Interviewer: The target is a CopG family transcriptional regulator from Chloroflexota: MAESGFAAIQRSQIEITIGELLLSSDYYMRESIVERLRHMIAHADPSLDISKLSEAAREELVEVGLLPEQ

The starting antibody Fv, numbered sequentially along its heavy (H:) and light (L:) chains, is: VH: QVQLQQSGAELAKPGASVNLSCKASGYTATKKQIHWVKQRPGQGLEWIGYIRIRSGLISYNQQFKDKATLTADKSSSTAYMQLSRLTYEDSSVYYCARDQYVIEHNAFIIDVWGTGTTVTVSS VL: DVLMTQIPLSLPVSLGDQASISCRSSQNFLHSNGNNRLEWYLQKPGQSPKLLIYKASILASGVPDRFSGSGSGTDFTLKISRVEAEDLGVYYCFQKGHRSNTFGSGTKLEIK

Predicted starting complex, target first:
């Protein structure tokens, strides 16, 4: 399934949100950001291509348990 | 399983500095946030601070900001703590520990602890 | 700064007793989503601390159900329904705040 333009926008927003997580050391903010990521991934277009996220972003999703380990 | 390997015991003189390391090991050693905790002999636990290895972001307990310097090496998944201008009160066991997100409960927990590094400051 | 006061400092018990340990915070930890960031740890002699409870009341993996946690805001309680020998050691509460994290003073659970 080719990633739609809508899914690419969603993926870009996920990337930005992961960037916010990587820049936060406050547990309150970290928990809020991870909850937002979970929601974004759960409601993402089925064509969204996780492999097109940056390596850093995929690693962070693994670290917070939103992607399985490889 | 994830394990935290801490560097060996340190003996130092007053006024010196020591460097402690905490290396995450194992297949899933992807956690990048390391806490440091002090325990003087017969005393309670004191939170020193934490560092995110990936970004280098740090949060210090204010009581330790002039004593401890946290750094990290992203490529080796190793966190470091330098203790400076040592006094006898710095003689302690120093633990590192990591956190993990628990999705079911929307919580970061500190779930893996190192075995500690003993620092002895002695003339 | 946040102060975490534990009561009692020492709690002598007989095996099989109930035990109750209190932790009071100088600041309210209630997250806007209802999340209490209070943890309980047990440190046995010569060992690293081990997580027992997080979010004030949730048992960590592998922790027996004779342990329970309760409370919110500034007042928190750890209870052990039937103390066993492996429960002896020092209990610490630990709060995770917006910009600081603090251990309580500790409560030593020991045999009478």
């Amino acid at each position: 399934m080719a990633e739609s333009g809508f899914a690419a926008i969603q993926r870009s927003q996920i990337e930005i949100t992961i960037g916010e997580l990587l820049l936060s050391s406050d547990y309150y903010m970290r928990e809020s950001i991870v909850e937002r990521l979970r929601h974004m991934i759960a409601h993402a277009d089925p064509s969204l291509d996780i492999s097109k996220l940056s390596e850093a972003a995929r690693e962070e999703l693994v670290e917070v348990g939103l992607l399985p380990e490889q | 399983q994830v394990q935290l390997q801490q560097s060996g015991a340190e003996l130092a003189k007053p006024g010196a500095s020591v460097n402690l390391s905490c290396k995450a090991s194992g297949y899933t050693a992807t956690k990048k946030q390391i806490h440091w905790v002090k325990q003087r002999p017969g005393q309670g636990l004191e939170w020193i601070g934490y560092i995110r290895i990936r970004s280098g972001l740090i949060s210090y307990n204010q009581q330790f900001k002039d004593k401890a310097t946290l750094t990290a090496d992203k490529s080796s998944s190793t966190a470091y703590m330098q203790l400076s201008r040592l006094t006898y009160e710095d003689s302690s066991v120093y633990y590192c520990a990591r956190d993990q997100y628990v999705i079911e409960h929307n919580a970061f927990i500190i779930d893996v602890w190192g075995t500690g590094t003993t620092v002895t400051v002695s003339s | 700064d946040v102060l975490m006061t534990q009561i009692p400092l020492s709690l002598p018990v007989s095996l099989g007793d109930q035990a109750s340990i209190s932790c009071r915070s100088s600041q309210n930890f209630l997250h806007s989503n209802g999340n209490n960031r209070l943890e309980w740890y047990l440190q046995k002699p010569g060992q690293s601390p081990k997580l027992l409870i997080y979010k004030a009341s949730i048992l960590a993996s592998g922790v027996p159900d004779r342990f329970s946690g309760s409370g919110s805001g500034t007042d928190f309680t750890l209870k052990i329904s039937r103390v066993e020998a492996e429960d002896l050691g020092v209990y610490y509460c630990f709060q995770k705040g917006h910009r600081s994290n603090t251990f309580g003073s500790g409560t030593k659970l020991e045999i009478k």

Designer: Every structure and outcome here is a model's prediction, with nothing measured at the bench.

Interviewer: Would isoleucine in place of H:Gln33 improve our starting baseline?

Designer: No, it's predicted to be a lateral move. Glutamine hydrogen-bonds to the target's Arg30, which isoleucine only grazes. H:Arg52 gains a hydrogen bond to the backbone of target Leu22, perhaps compensating. The baseline stays.

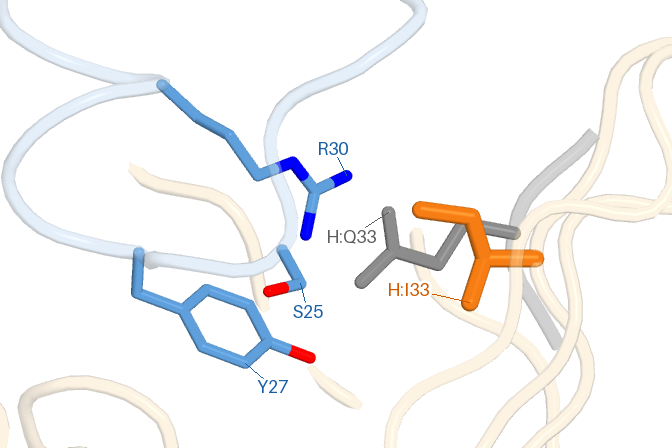
Isoleucine (orange) in place of H:Gln33 (gray), with target Ser25, Tyr27 and Arg30 (blue). Here and below, any dashes link polar atoms that lie close in one sampled model; the discussion ignores those that don't recur across predictions.

Interviewer: Could tyrosines in place of H:Arg52 and L:Arg37 cost the binder some grip?

Designer: No, the predicted grip tightens, and both enter the baseline. H:Tyr52 still rests against target Leu22, giving up a salt bridge to Glu60 but removing a positive charge beside Arg30. L:Tyr37 trades a salt bridge with target Glu31 for a hydrogen bond and lies against Tyr27, Tyr28 and Glu31, while L:Lys55 takes over the bridge. Less repulsion or broader packing could explain the gain.

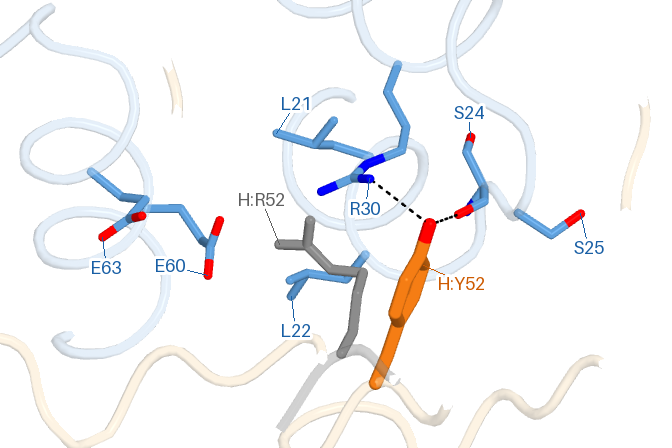
Tyrosine in place of H:Arg52, with target Leu22, Arg30 and Glu60.

Interviewer: Tell me plainly whether tryptophan in place of H:Tyr52, with valine in place of H:Tyr101, helps or harms.

Designer: It harms predicted binding badly, so both tyrosines stay. H:Tyr52 touches target Leu22, while H:Tyr101 covers target Val34 and Val64 and hydrogen-bonds to Arg38. The variant cannot be placed reliably. Tryptophan may be too bulky, or valine too short.

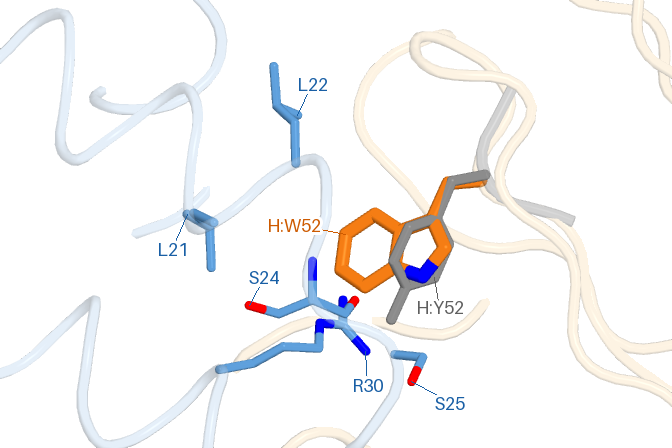
Tryptophan in place of H:Tyr52, overlaid on the baseline's pose, with target Leu22, Ser24 and Arg30.

Interviewer: Would histidine in place of H:Thr28 and tyrosine in place of L:Lys96 improve our hit?

Designer: No, a predicted setback, and neither is kept. The threonine only brushes target Val62 and Glu63, while the lysine lies against Tyr27. Crowding that ring is a possible cause, but the variant's position is uncertain.

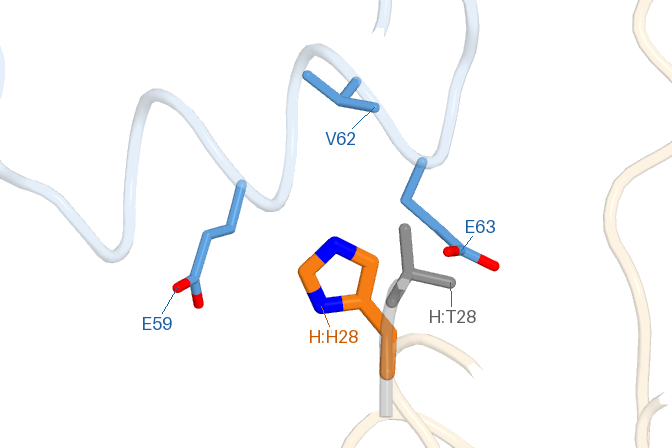
Histidine in place of H:Thr28, with target Glu59, Val62 and Glu63.

Interviewer: Could arginine in place of H:Lys32, with isoleucine in place of H:Gln33, loosen the grip?

Designer: No, the modelled grip tightens, making this the baseline. The lysine has no lasting contact, whereas arginine forms salt bridges with target Glu60 and Glu63. Isoleucine leans on target Arg30 instead of hydrogen-bonding to it. Since isoleucine alone is neutral in the starting design, arginine seems the likelier contributor, though it isn't tested alone.

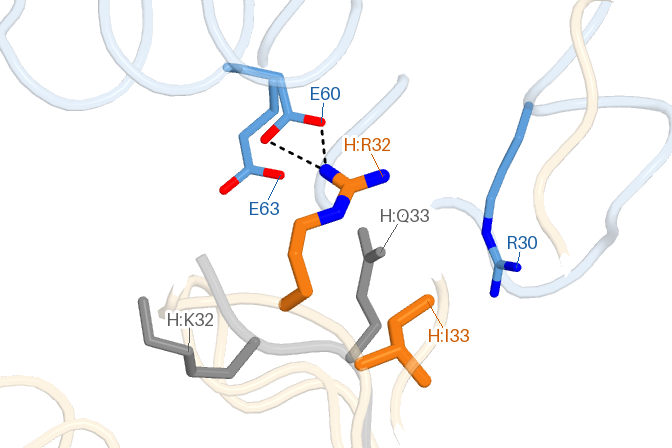
Arginine in place of H:Lys32 and isoleucine in place of H:Gln33, with target Arg30, Glu60 and Glu63.

Interviewer: Do phenylalanine in place of H:Asp99 and methionine in place of H:Phe108 help or harm?

Designer: They harm predicted binding severely, and both are dropped. The aspartate hydrogen-bonds to target Tyr27 and pairs with Arg30, while H:Phe108 spans those two, Val34 and Val64. No dependable arrangement emerges for the variant, so lost polar bonds, lost ring packing or both could be responsible.

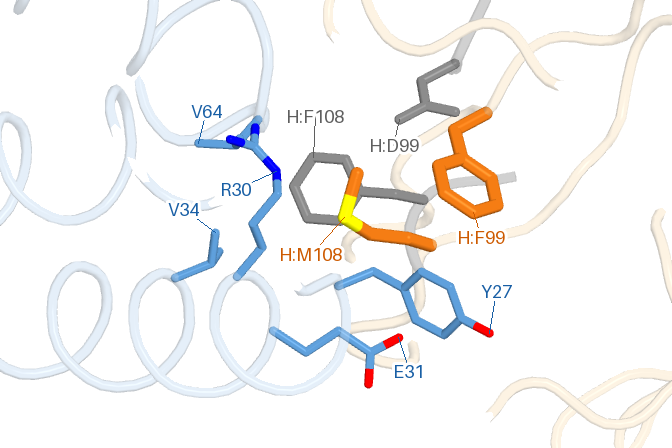
Phenylalanine in place of H:Asp99 and methionine in place of H:Phe108, with target Tyr27, Arg30 and Val34.

Interviewer: Would glutamine in place of H:Arg32 and isoleucine in place of H:Leu57 improve on the baseline?

Designer: No, a large predicted setback, so the baseline holds. Neutral glutamine cannot reproduce arginine's salt bridges to target Glu60 and Glu63. Isoleucine branches nearer the backbone than leucine and may fit less well along target Leu23, Ser24 and Ser25. Both explanations are inferences, as the variant's geometry is unresolved.

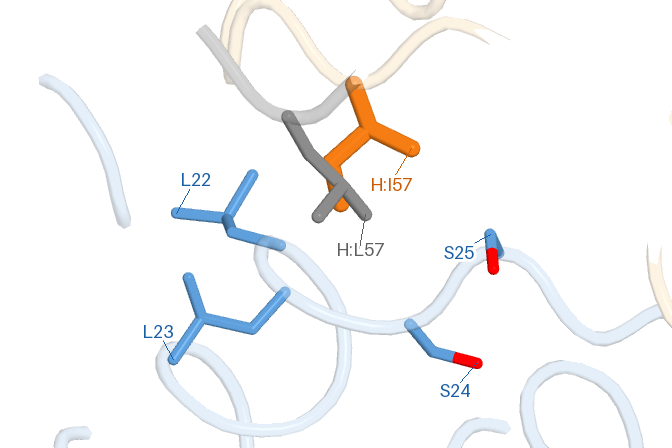
Isoleucine in place of H:Leu57, with target Leu23, Ser24 and Ser25.

Interviewer: Could arginine in place of L:Gly97 weaken the binder's hold?

Designer: No, the computed hold strengthens, and the change carries forward. Glycine has no stable contact, and arginine merely skims target Tyr28. However, nearby L:Arg99 gains a salt bridge to target Asp26. Replacing a flexible glycine may settle the loop in a shape that allows this pairing.

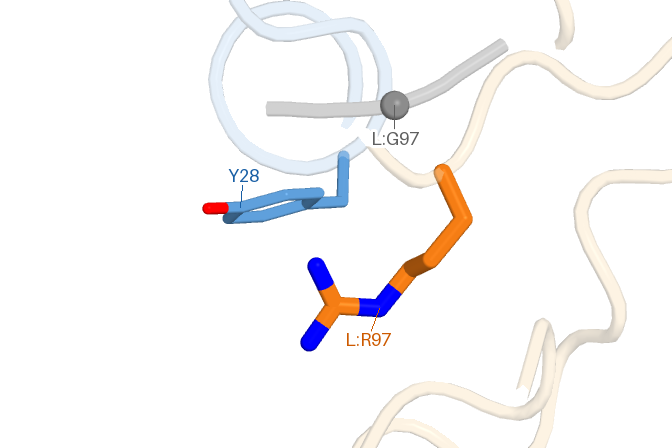
Arginine in place of L:Gly97, with target Tyr28.

Interviewer: Plainly, does leucine in place of L:Arg99 help or harm?

Designer: Neither, really, by prediction, and arginine stays. Leucine loses the hydrogen bond to target Ser25 and the salt bridge to Asp26, which it scarcely reaches. That bridge therefore looks dispensable, and the contacts don't fully explain the previous trial's gain.

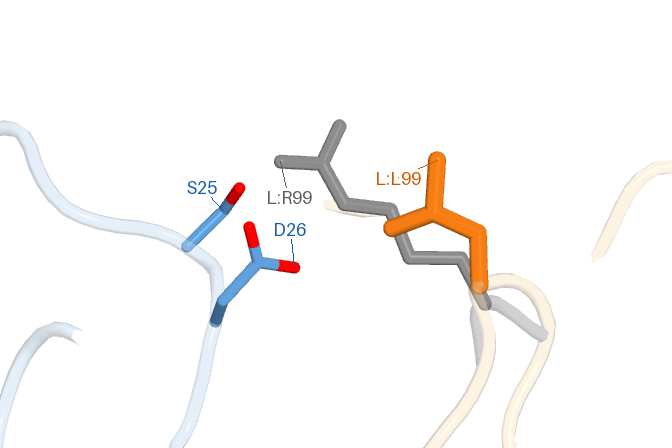
Leucine in place of L:Arg99, with target Ser25 and Asp26.

Interviewer: Would tyrosines in place of H:Asn106 and H:Phe108 give us a better hit?

Designer: No, a sideways step in the predictions, and neither is adopted. H:Tyr106 still touches target Glu35 but loses asparagine's hydrogen bond to the Glu31 backbone. H:Tyr108 keeps target Tyr27 and Arg30, exchanging Val34 and Val64 for Glu31. Elsewhere, H:Asp99 loses its salt bridge and H:Lys31 gains a backbone hydrogen bond to target Glu63. Gains and losses may cancel.

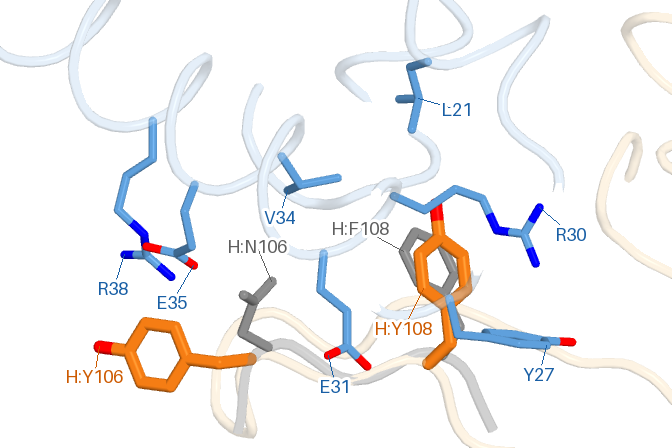
Tyrosines in place of H:Asn106 and H:Phe108, with target Tyr27, Arg30, Glu31 and Glu35.

Interviewer: Could methionine in place of H:Phe108, on its own, cost some grip?

Designer: Yes, the predicted grip loosens sharply, so it's discarded. Methionine keeps target Tyr27 and bonds through its backbone to Glu31, but loses Arg30, Val34 and Val64. H:Tyr50 and H:Ser55 also lose hydrogen bonds. A flexible chain apparently cannot fill the space as a broad ring does.

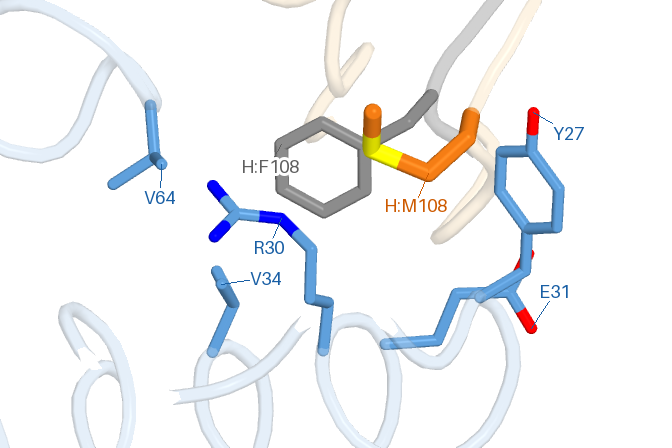
Methionine in place of H:Phe108, with target Tyr27, Arg30, Val34 and Val64.

Interviewer: Do tyrosine in place of H:Arg32 and leucine in place of H:Tyr52 help or harm?

Designer: They do great harm to computed binding, and the baseline stands. H:Tyr32 hardly meets target Glu63, where arginine makes a salt bridge. H:Leu52 loses the ring's packing against target Leu22 and the hydrogen bond it makes to Glu60 in this baseline. Either loss could matter.

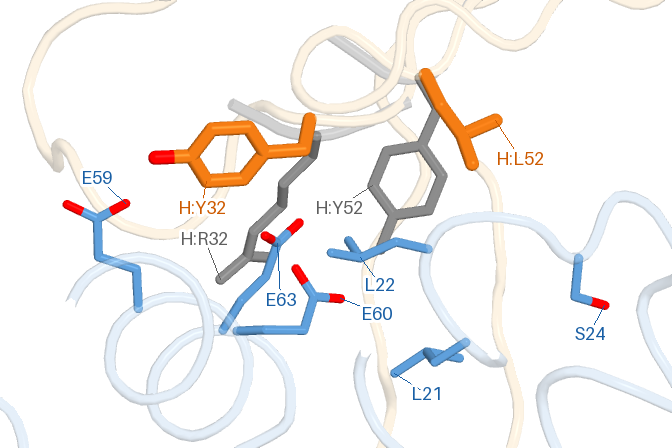
Tyrosine in place of H:Arg32 and leucine in place of H:Tyr52, with target Leu22, Glu60 and Glu63.

Interviewer: Would tyrosine in place of H:Phe108, with arginine in place of L:Leu59, improve our hit?

Designer: Yes, a predicted improvement, and both join the baseline. Tyrosine keeps a ring against target Tyr27, Arg30 and Val34, losing Val64 but adding a hydrogen bond to Arg30. Neither side chain at L:59 makes sustained contact. The new bond is a tempting explanation, but arginine could act at a distance on this acidic target, and neither change is isolated.

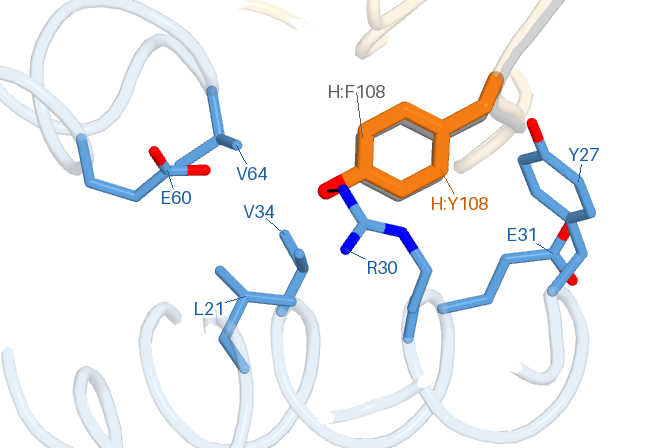
Tyrosine in place of H:Phe108, with target Tyr27, Arg30 and Val34.

Interviewer: Could histidine in place of H:Arg32 and lysine in place of H:Arg54 loosen the hold?

Designer: Yes, the modelled hold loosens, so both arginines remain. Histidine loses the bridge to target Glu63. H:Arg54 pairs with target Glu59, Glu60 and Glu63, whereas lysine keeps only Glu60 of these and bonds to the Ala56 backbone. Arginine's broad charged tip probably suits clustered acids better.

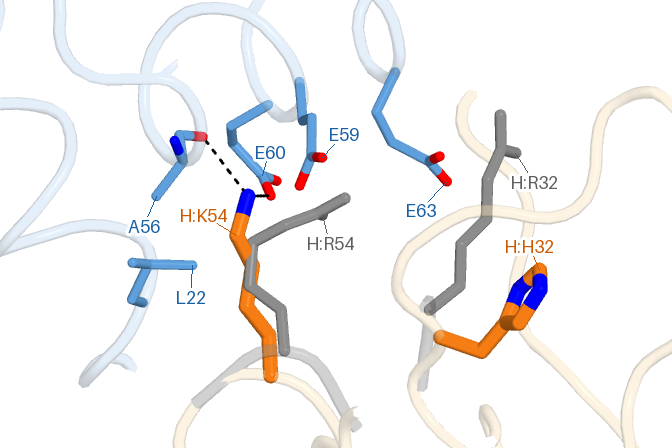
Histidine in place of H:Arg32 and lysine in place of H:Arg54, with target Glu59, Glu60 and Glu63.

Interviewer: Tell me whether alanine in place of L:His31, with isoleucine in place of L:Arg99, helps or harms.

Designer: It harms predicted binding, and neither is retained. Alanine still touches target Tyr28, while isoleucine gives up the Asp26 salt bridge. Leucine at L:99 loses that bridge without penalty, so I suspect the missing histidine ring, though isoleucine's shape could also matter.

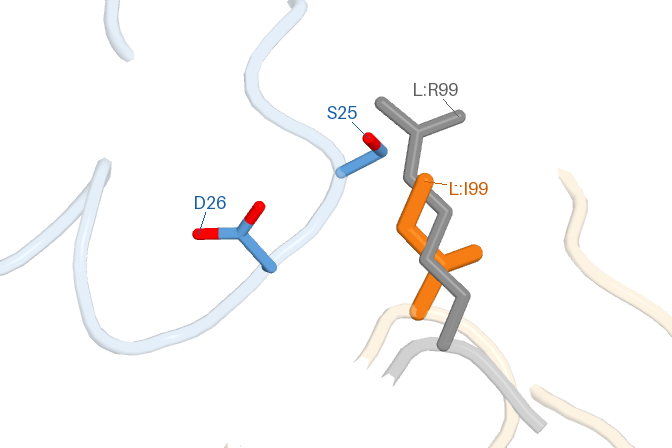
Isoleucine in place of L:Arg99, with target Ser25 and Asp26.

Interviewer: Would aspartate in place of H:Leu57 be an improvement?

Designer: No, a major predicted setback, so leucine stays. Aspartate touches target Ser25 and gains a salt bridge to Arg30, but abandons Leu23 and Ser24. H:Ser55 and H:Tyr101 lose hydrogen bonds too. The bridge probably cannot repay those losses and the cost of stripping water from a charge.

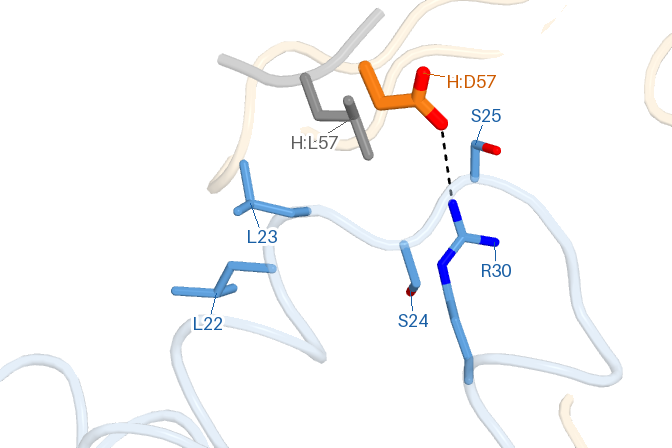
Aspartate in place of H:Leu57, with target Leu23, Ser24, Ser25 and Arg30.

Interviewer: Could tryptophan in place of H:Tyr50 and proline in place of H:Leu57 cost some grip?

Designer: Yes, the grip is expected to slacken, and both are set aside. Tryptophan touches target Ser25 but loses tyrosine's hydrogen bond to that backbone and its contact with Tyr27. Proline shifts from target Leu23 toward Ser25, and H:Arg54 loses packing as well. The pair may distort this loop's fit.

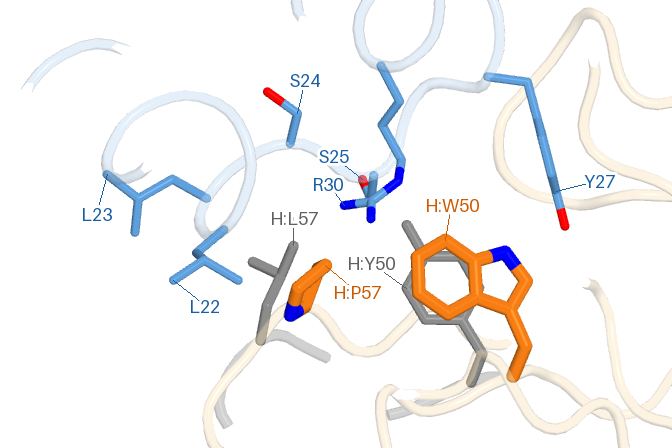
Tryptophan in place of H:Tyr50 and proline in place of H:Leu57, with target Leu23, Ser25 and Tyr27.

Interviewer: Do leucine in place of H:Thr28 and lysine in place of H:Arg32 help or harm?

Designer: They harm modelled binding, leaving the baseline unchanged. Threonine only skirts target Glu69, whereas leucine rests on Glu59. Lysine preserves the bridge to target Glu63, but H:Arg54 loses its own. That may be the cost, though either change could cause it.

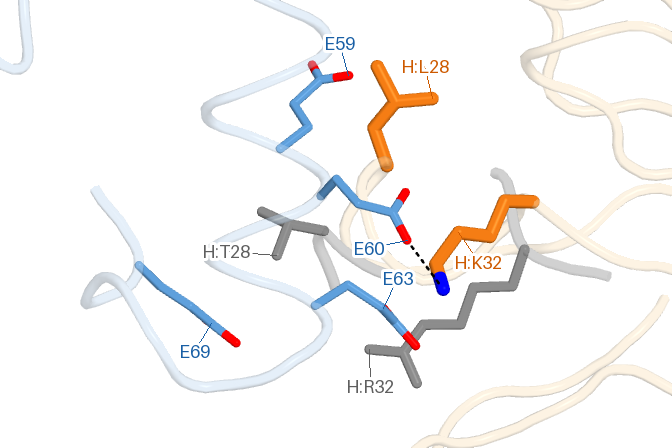
Leucine in place of H:Thr28 and lysine in place of H:Arg32, with target Glu59, Glu63 and Glu69.

Interviewer: Which design comes out best?

Designer: The one carrying H:Arg32, H:Ile33, H:Tyr52, H:Tyr108, L:Tyr37, L:Arg59 and L:Arg97. Its interface is confidently modelled, and it is predicted to bind far better than the start: VH: QVQLQQSGAELAKPGASVNLSCKASGYTATKRIIHWVKQRPGQGLEWIGYIYIRSGLISYNQQFKDKATLTADKSSSTAYMQLSRLTYEDSSVYYCARDQYVIEHNAYIIDVWGTGTTVTVSS VL: DVLMTQIPLSLPVSLGDQASISCRSSQNFLHSNGNNYLEWYLQKPGQSPKLLIYKASIRASGVPDRFSGSGSGTDFTLKISRVEAEDLGVYYCFQKRHRSNTFGSGTKLEIK

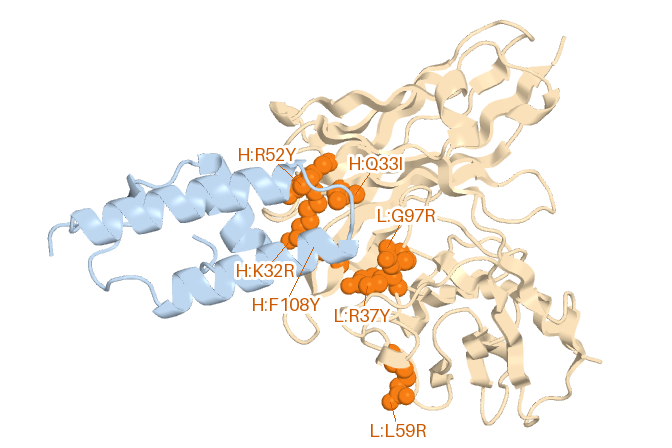
The final complex, with the target pale blue, the binder pale orange and changed side chains as orange spheres.

Interviewer: What does this target want from a binder?

Designer: The predictions favor arginines at H:32 and H:54 facing the target's acidic cluster of Glu59, Glu60 and Glu63. They favor an aromatic ring at H:108 against target Tyr27, Arg30 and Val34, and leucine at H:57 along Leu23 and Ser24. Single changes support those last two most directly.

Paired changes point to tyrosines that both pack and hydrogen-bond at H:50, H:52, H:101 and L:37, with H:Asp99 and L:Lys96 meeting target Tyr27 and L:His31 meeting Tyr28. L:99 is more forgiving, accepting leucine.

The predictions argue against removing positive charge opposite the acidic cluster, replacing interface rings with aliphatic side chains, or sacrificing the packing at H:57 for a salt bridge.